# Mutating a nanobody against a DUF192 domain-containing protein

The target was a DUF192 domain-containing protein from Bacillales, or possibly one domain of it: MNSLIRTIPYSIELADSFFKRLRGLMFRKVELKEEGLWIIPCNSIHMCFMNFSIDAVFLSKEGRIVRMVEDLKPWRFVKPIKNAYSVIELPSGTIKRHDLKIGEIIKI

The starting nanobody, numbered sequentially rather than by an antibody scheme, was: EVQLVESGGGLVKPGGSLRLSCAASGFTFSSYYMAWFRQAPGKEREFVSAISTSGSSGYADSVKGRFTISRDNAKNSLYLQMNSLRAEDTAVYYCAAARYLSRYGPPEDNFEYWGQGTLVTVSS

Predicted complex (target, then binder):
Amino acid sequence: MNSLIRTIPYSIELADSFFKRLRGLMFRKVELKEEGLWIIPCNSIHMCFMNFSIDAVFLSKEGRIVRMVEDLKPWRFVKPIKNAYSVIELPSGTIKRHDLKIGEIIKI
Amino acid sequence: EVQLVESGGGLVKPGGSLRLSCAASGFTFSSYYMAWFRQAPGKEREFVSAISTSGSSGYADSVKGRFTISRDNAKNSLYLQMNSLRAEDTAVYYCAAARYLSRYGPPEDNFEYWGQGTLVTVSS
């Protein structure tokens, strides 16, 4: 049973324009705090020039969690994920704190 | 006509050092992100290091602390100082340039210009 709908009580910015997706969180010095960045379309990310770790939650077109990466460190990357359509970048530790599970639907 | 020409590769014993250079021409070097990638025989190309237009830099975990990337915008040149070399560092090393760097996709997909590579062999 993977129909559970989750709401994360953070302020999530949508990055769906060229300029927002280009910039992302690169060079930002202050860690995310009860906030996040939702990048669409996206099935892969790199952490080049990032200054802090994040949790990355990859979603299908339907908003279903298909992959999670906890504490993704600067200068690492996530290879393209077959069924991912978007990614939510969240404060490191968010996946564990909210007990997110593969197959759950994220409502933003 | 854009060119990136790597040099400085060669045979070196484990624990040794090598300095790679990449001479760039045909574009405004100071406006581009620069990077080193490497590819060992039979393996996928992997990220080594990158440096921004302002000189901020970072490294793959496998080389952090041993390799240093730098750039000289006046000479249109990129460098990689490789210290404490190991057998697993054996690869063809590529210089690459990107005008824009987005967060999504594999890092190599952001790079539009590539050199022909220089071979580094680390062997006893």

Every structure and binding outcome here came from prediction, and nothing was measured.

## CDR3 around the target's His46

The first variant, L101R+R103H+Y104L, changed three CDR3 residues. Leu101 had rested against the target's Met26, His46 and Phe49, and Tyr104 against its Arg21 and Cys42. Arg103 had touched target Met26 and Met50, hydrogen-bonded to the His46 backbone and formed a salt bridge with Glu89. Modelled with the target, the variant was seemingly a far weaker binder. It could not be placed reliably, so no single mutation could be blamed, although a new charge among nonpolar residues and a lost salt bridge were plausible costs.

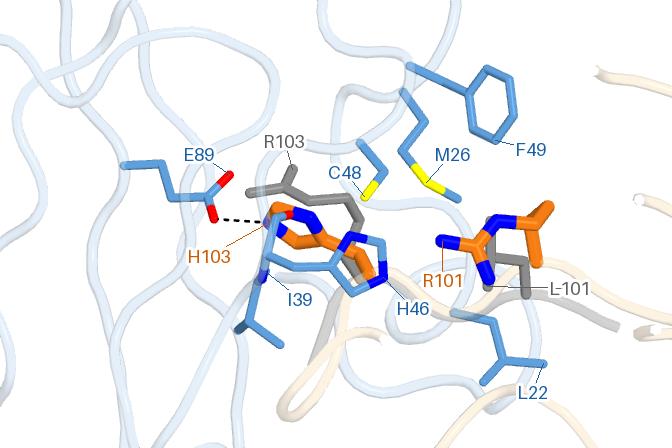
R103H and L101R near target Met26, His46 and Glu89, with old side chains gray, new ones orange and target residues blue. In every panel, a dashed line is a polar contact in that particular model; the text counts only contacts that most of the models share.

R103Y replaced only the arginine that paired with target Glu89. Against the starting design, it was predicted to be far worse. The tyrosine lay among target residues including Met26, Ile39 and Met50, made backbone hydrogen bonds with Leu22 and His46, and hydrogen-bonded to Glu89. This neutral ring, however well surrounded, apparently could not replace arginine's charge pairing and its side-chain bond to the target backbone.

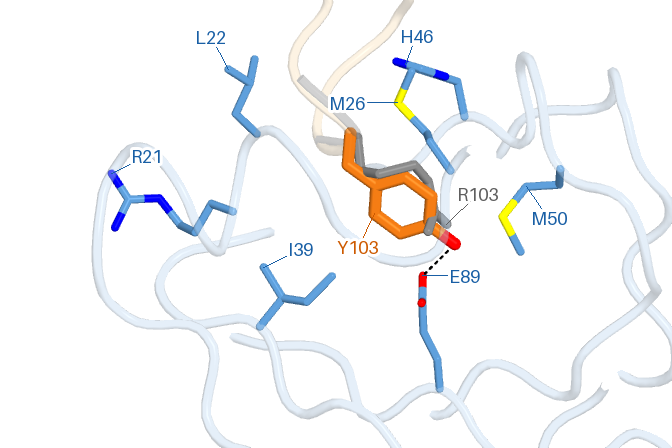
R103Y with target Leu22, Met26, His46 and Glu89.

## The surface around the target's Phe49 and Trp75

G58V added a branched side chain in CDR2, where Gly58 had only grazed target Trp75. Assessed by computation, this binder fell far short of the starting design. No dependable binding arrangement emerged. The glycine probably occupied a tight space or allowed a backbone shape that valine disfavored.

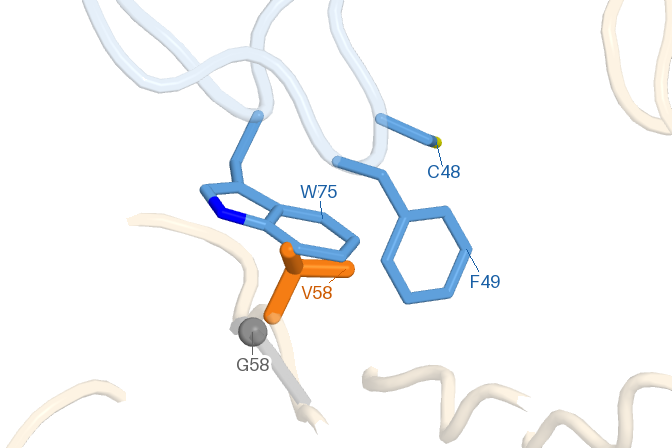
G58V laid onto the earlier design's pose, beside target Cys48, Phe49 and Trp75.

S57I+G58F+Y59M altered a CDR2 stretch that lightly touched target Trp75, with Ser57 also brushing target Phe49. The predicted grip loosened sharply. The variant again had no convincing position on the target. Bulk at position 58 was a likely cause, though the other mutations might have contributed.

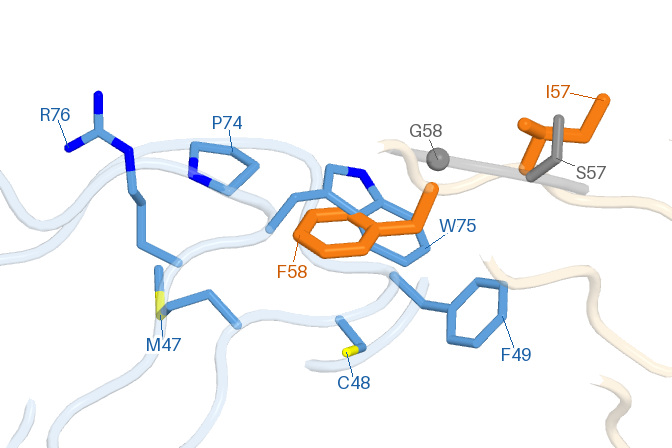
G58F and S57I laid onto the earlier design's pose, near target Cys48, Phe49 and Trp75.

Y59T+L101F changed Tyr59, at the edge of target Trp75, and Leu101, which lay against target Met26, His46 and Phe49. In the modelled complex, the variant appeared to bind more strongly, and it became the best design so far. Thr59 remained peripheral, while Phe101 kept leucine's partners and added target Cys48. Elsewhere, binder Arg103 gained a backbone hydrogen bond with target Leu22, and binder Ser56 lost its packing against target Phe49. The larger ring probably filled this aromatic, sulfur-rich patch better, but the variant did not separate the two mutations.

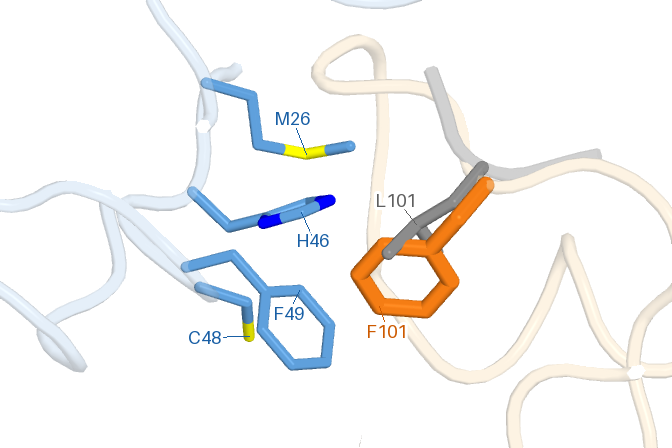
L101F among target Met26, His46, Cys48 and Phe49.

On that new background, G58Y replaced the glycine beside target Trp75 with a large ring. The prediction was far worse than for the best design so far. No trustworthy complex was obtained, again suggesting little room at this position.

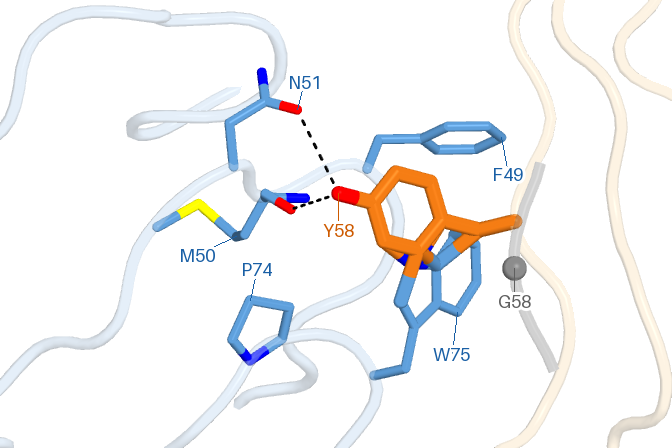
G58Y near target Phe49, Met50 and Trp75.

S57T+F101L altered Ser57, which skimmed target Phe49 and Trp75, and removed the ring lying against target Met26, His46, Cys48 and Phe49. The binder was computed to underperform the best design so far by a wide margin. Thr57 behaved much like serine, but Leu101 did not reach target Cys48, and the binder's framework residue Phe47 lost that contact too. This pointed toward the loss of Phe101 as the cause, without isolating it.

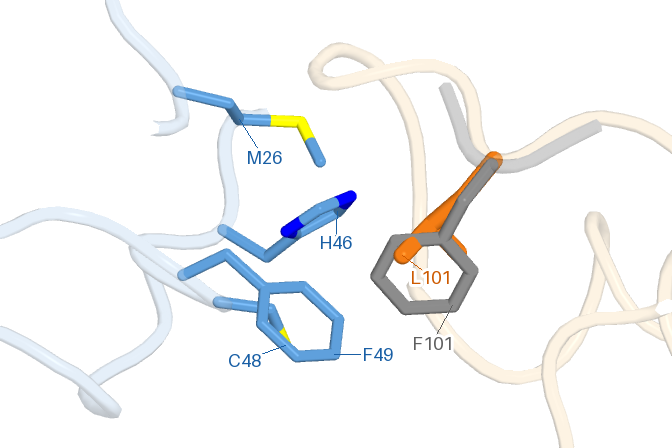
F101L with target Met26, His46, Cys48 and Phe49.

Y33F+G58S+P107L spanned all three CDRs. Tyr33 had leaned on target Phe27 and Phe49, Gly58 had grazed target Trp75, and Pro107 had met target His46 and Phe77. The modelled grip neither tightened nor loosened appreciably, and the mutations were not kept.

Phe33 retained tyrosine's partners, Ser58 contacted target Cys48 and Phe49 and hydrogen-bonded to the latter's backbone, and Leu107 exchanged target Phe77 for Cys48. Binder Asp61 gained packing against target Trp75 as binder Ala50 lost it, and binder Phe47 parted from target Phe77. Gains and losses may have cancelled. Position 58 evidently had room for a small side chain, at least in this combination.

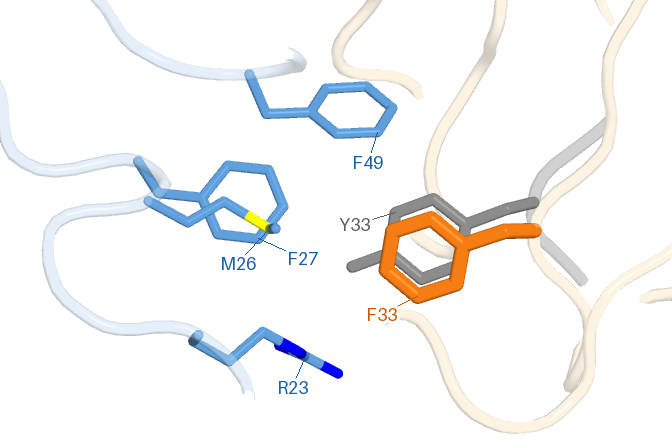
Y33F near target Met26, Phe27 and Phe49.

I51L+S52N changed Ile51, in faint contact with target Phe49, and Ser52, which sat against target Phe27 and Phe49. As modelled, this was seemingly a weaker binder than the best design so far. Leu51 stayed marginal, Asn52 lost target Phe27, and binder Phe47 lost target Cys48. The compact serine may have fitted beside the aromatic rings better than an amide did.

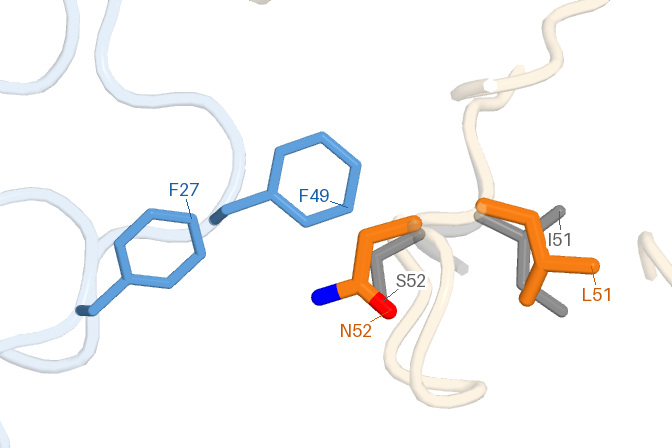
S52N and I51L beside target Phe27 and Phe49.

S57M+Y100F replaced Ser57, on the fringe of target Phe49 and Trp75, and Tyr100, which rested on target Leu22. Relative to the best design so far, the computed result was worse. Both new residues kept the old contacts, which left the decline unexplained.

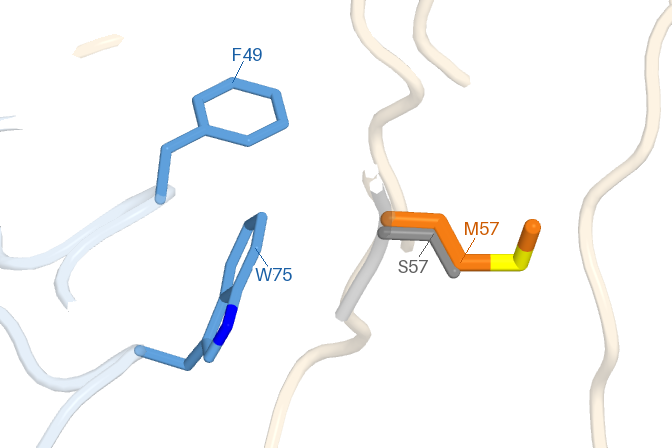
S57M with target Phe49 and Trp75.

I51L+G58E changed two residues that had lightly touched target Phe49 and Trp75, respectively. The binder was predicted to trail the best design so far badly, and its placement was uncertain. Glutamate was probably too large for position 58, and its charge may have been unwelcome near nonpolar residues, though I51L could have shared the blame.

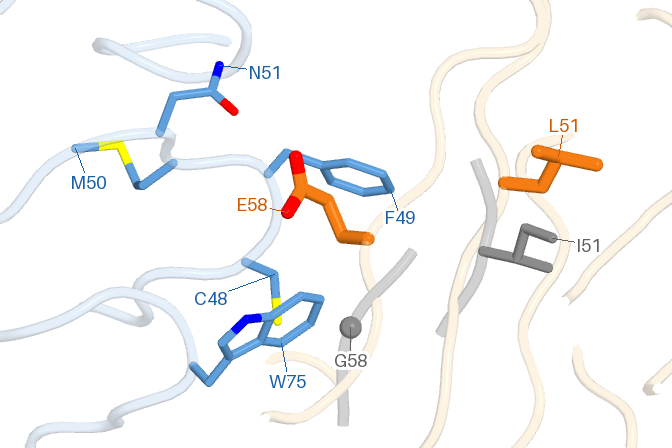
G58E and I51L near target Cys48, Phe49 and Trp75.

## CDR3 beside the target's Ser44 and Pro80

T59Y+G105R+P106S restored tyrosine where Thr59 had brushed target Trp75 and changed two CDR3 residues. Gly105 had shared a backbone hydrogen bond with target Ser44, and Pro106 had only skimmed target Ser44 and Pro80. The predicted grip tightened, making this the best design so far.

Tyr59 remained peripheral, and Arg105 and Ser106 made only light contact with target Ser44 and His46, without the backbone bond. However, binder Ser56 regained target Phe49, and binder Tyr100 reached target Phe18. The mutated residues' own contacts did not explain the gain, which may have come from a small shift in how the nanobody sat.

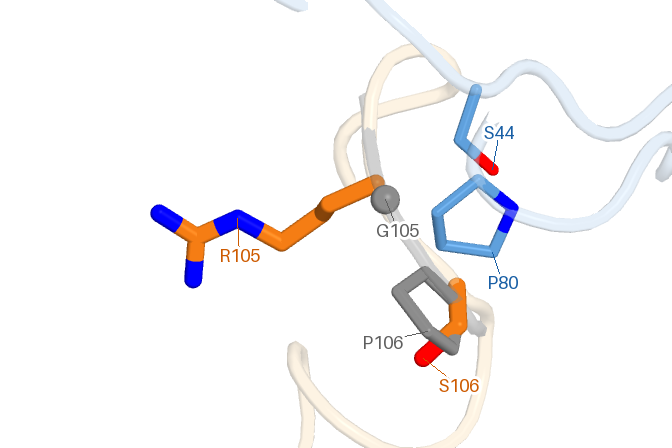
G105R and P106S with target Ser44 and Pro80.

S106P then reversed one of those mutations, replacing the serine that grazed target Ser44 and His46. Modelled in the complex, it seemed a stronger binder than the best design so far and took its place. Pro106 settled against target Pro80, and its ring probably also steadied the loop. A favorable set of mutations had thus included one that was better undone.

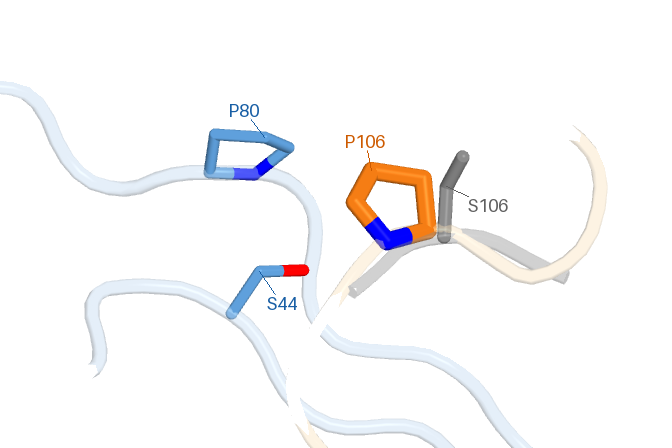
S106P beside target Ser44 and Pro80.

## CDR3 against the target's Leu22 and Met26

F101L+S102N+R105G changed Phe101, which lay on target Met26, His46, Cys48 and Phe49, and Ser102, which touched target Leu22 and hydrogen-bonded through its backbone to His46. Arg105 had just brushed target Ser44 and His46. Compared with the best design so far, the variant was predicted to be far worse. Leu101 retained only target Met26 and Phe49, Asn102 kept serine's contacts, and binder Tyr100 lost target Leu22. Gly105 recovered its bond to target Ser44, which apparently could not offset the thinner packing.

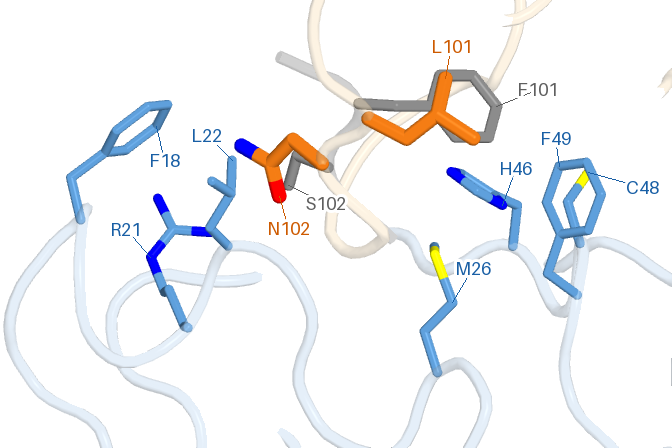
F101L and S102N among target Leu22, Met26, His46, Cys48 and Phe49.

F101S, made alone, removed the ring from the same target patch of Met26, His46, Cys48 and Phe49. In the computed assessment, it greatly underperformed the best design so far. Ser101 scarcely reached target Leu22, Met26 and His46. This variant isolated position 101, where a small polar residue probably left a hydrophobic space unfilled.

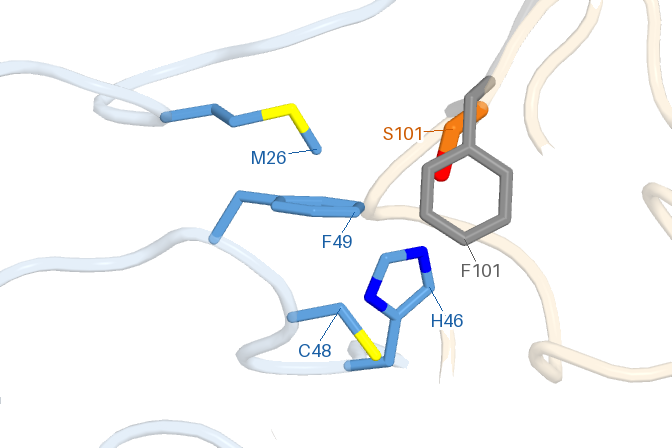
F101S with target Met26, His46, Cys48 and Phe49.

S102L enlarged the serine that touched target Leu22 and bonded to His46. The expected grip loosened greatly relative to the best design so far. Leu102 kept those contacts and added target Phe18, while binder Tyr33 gained target Met26. But binder Arg103 lost its backbone bond with target Leu22, and binder Tyr104 no longer packed against target Leu22 and Glu89. The added bulk seemingly gained its contact by disturbing more valuable neighbors.

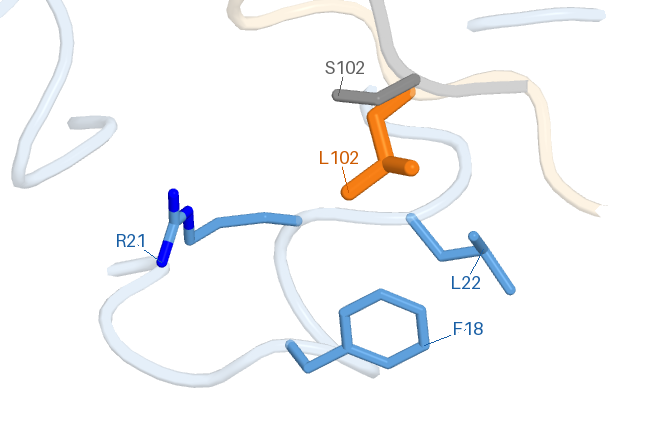
S102L near target Phe18, Arg21 and Leu22.

## The whole interface

The best design overall came from the S106P step. It differed from the start only by L101F+G105R and was predicted to bind far better, with a confidently modelled interface.

Its sequence was: EVQLVESGGGLVKPGGSLRLSCAASGFTFSSYYMAWFRQAPGKEREFVSAISTSGSSGYADSVKGRFTISRDNAKNSLYLQMNSLRAEDTAVYYCAAARYFSRYRPPEDNFEYWGQGTLVTVSS

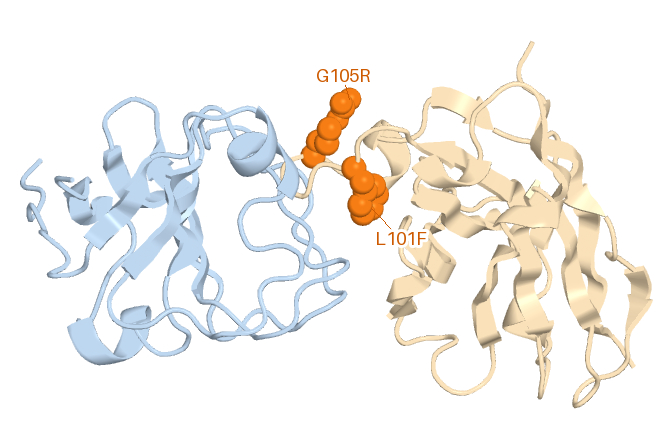
The final complex, with the target pale blue, the binder pale orange and the side chains changed by L101F+G105R as orange spheres.

The predictions favored an interface carried by CDR3. Position 101 did best with phenylalanine against target Met26, His46, Cys48 and Phe49. Position 103 called for arginine, pairing with target Glu89 and bonding to the His46 backbone. Between them, a small Ser102 appeared to let Arg103 and Tyr104 seat properly. Tyr104 finished among target residues including Arg21, Ile39 and Ile45, hydrogen-bonded to Glu89, though it was never changed alone. Proline was preferred to serine at 106, while Arg105's own contribution remained unresolved.

Around this core, binder Tyr33, Ala50, Ser52 and Ser56 covered target Phe49, binder Phe47 met target Trp75 and Phe77, and binder Asp61 paired with target Arg76. The predictions favored keeping the CDR2 side chains at 52 and 57 small, and avoiding anything larger than serine at 58, a smaller residue at 101, bulk at 102 or the loss of arginine at 103.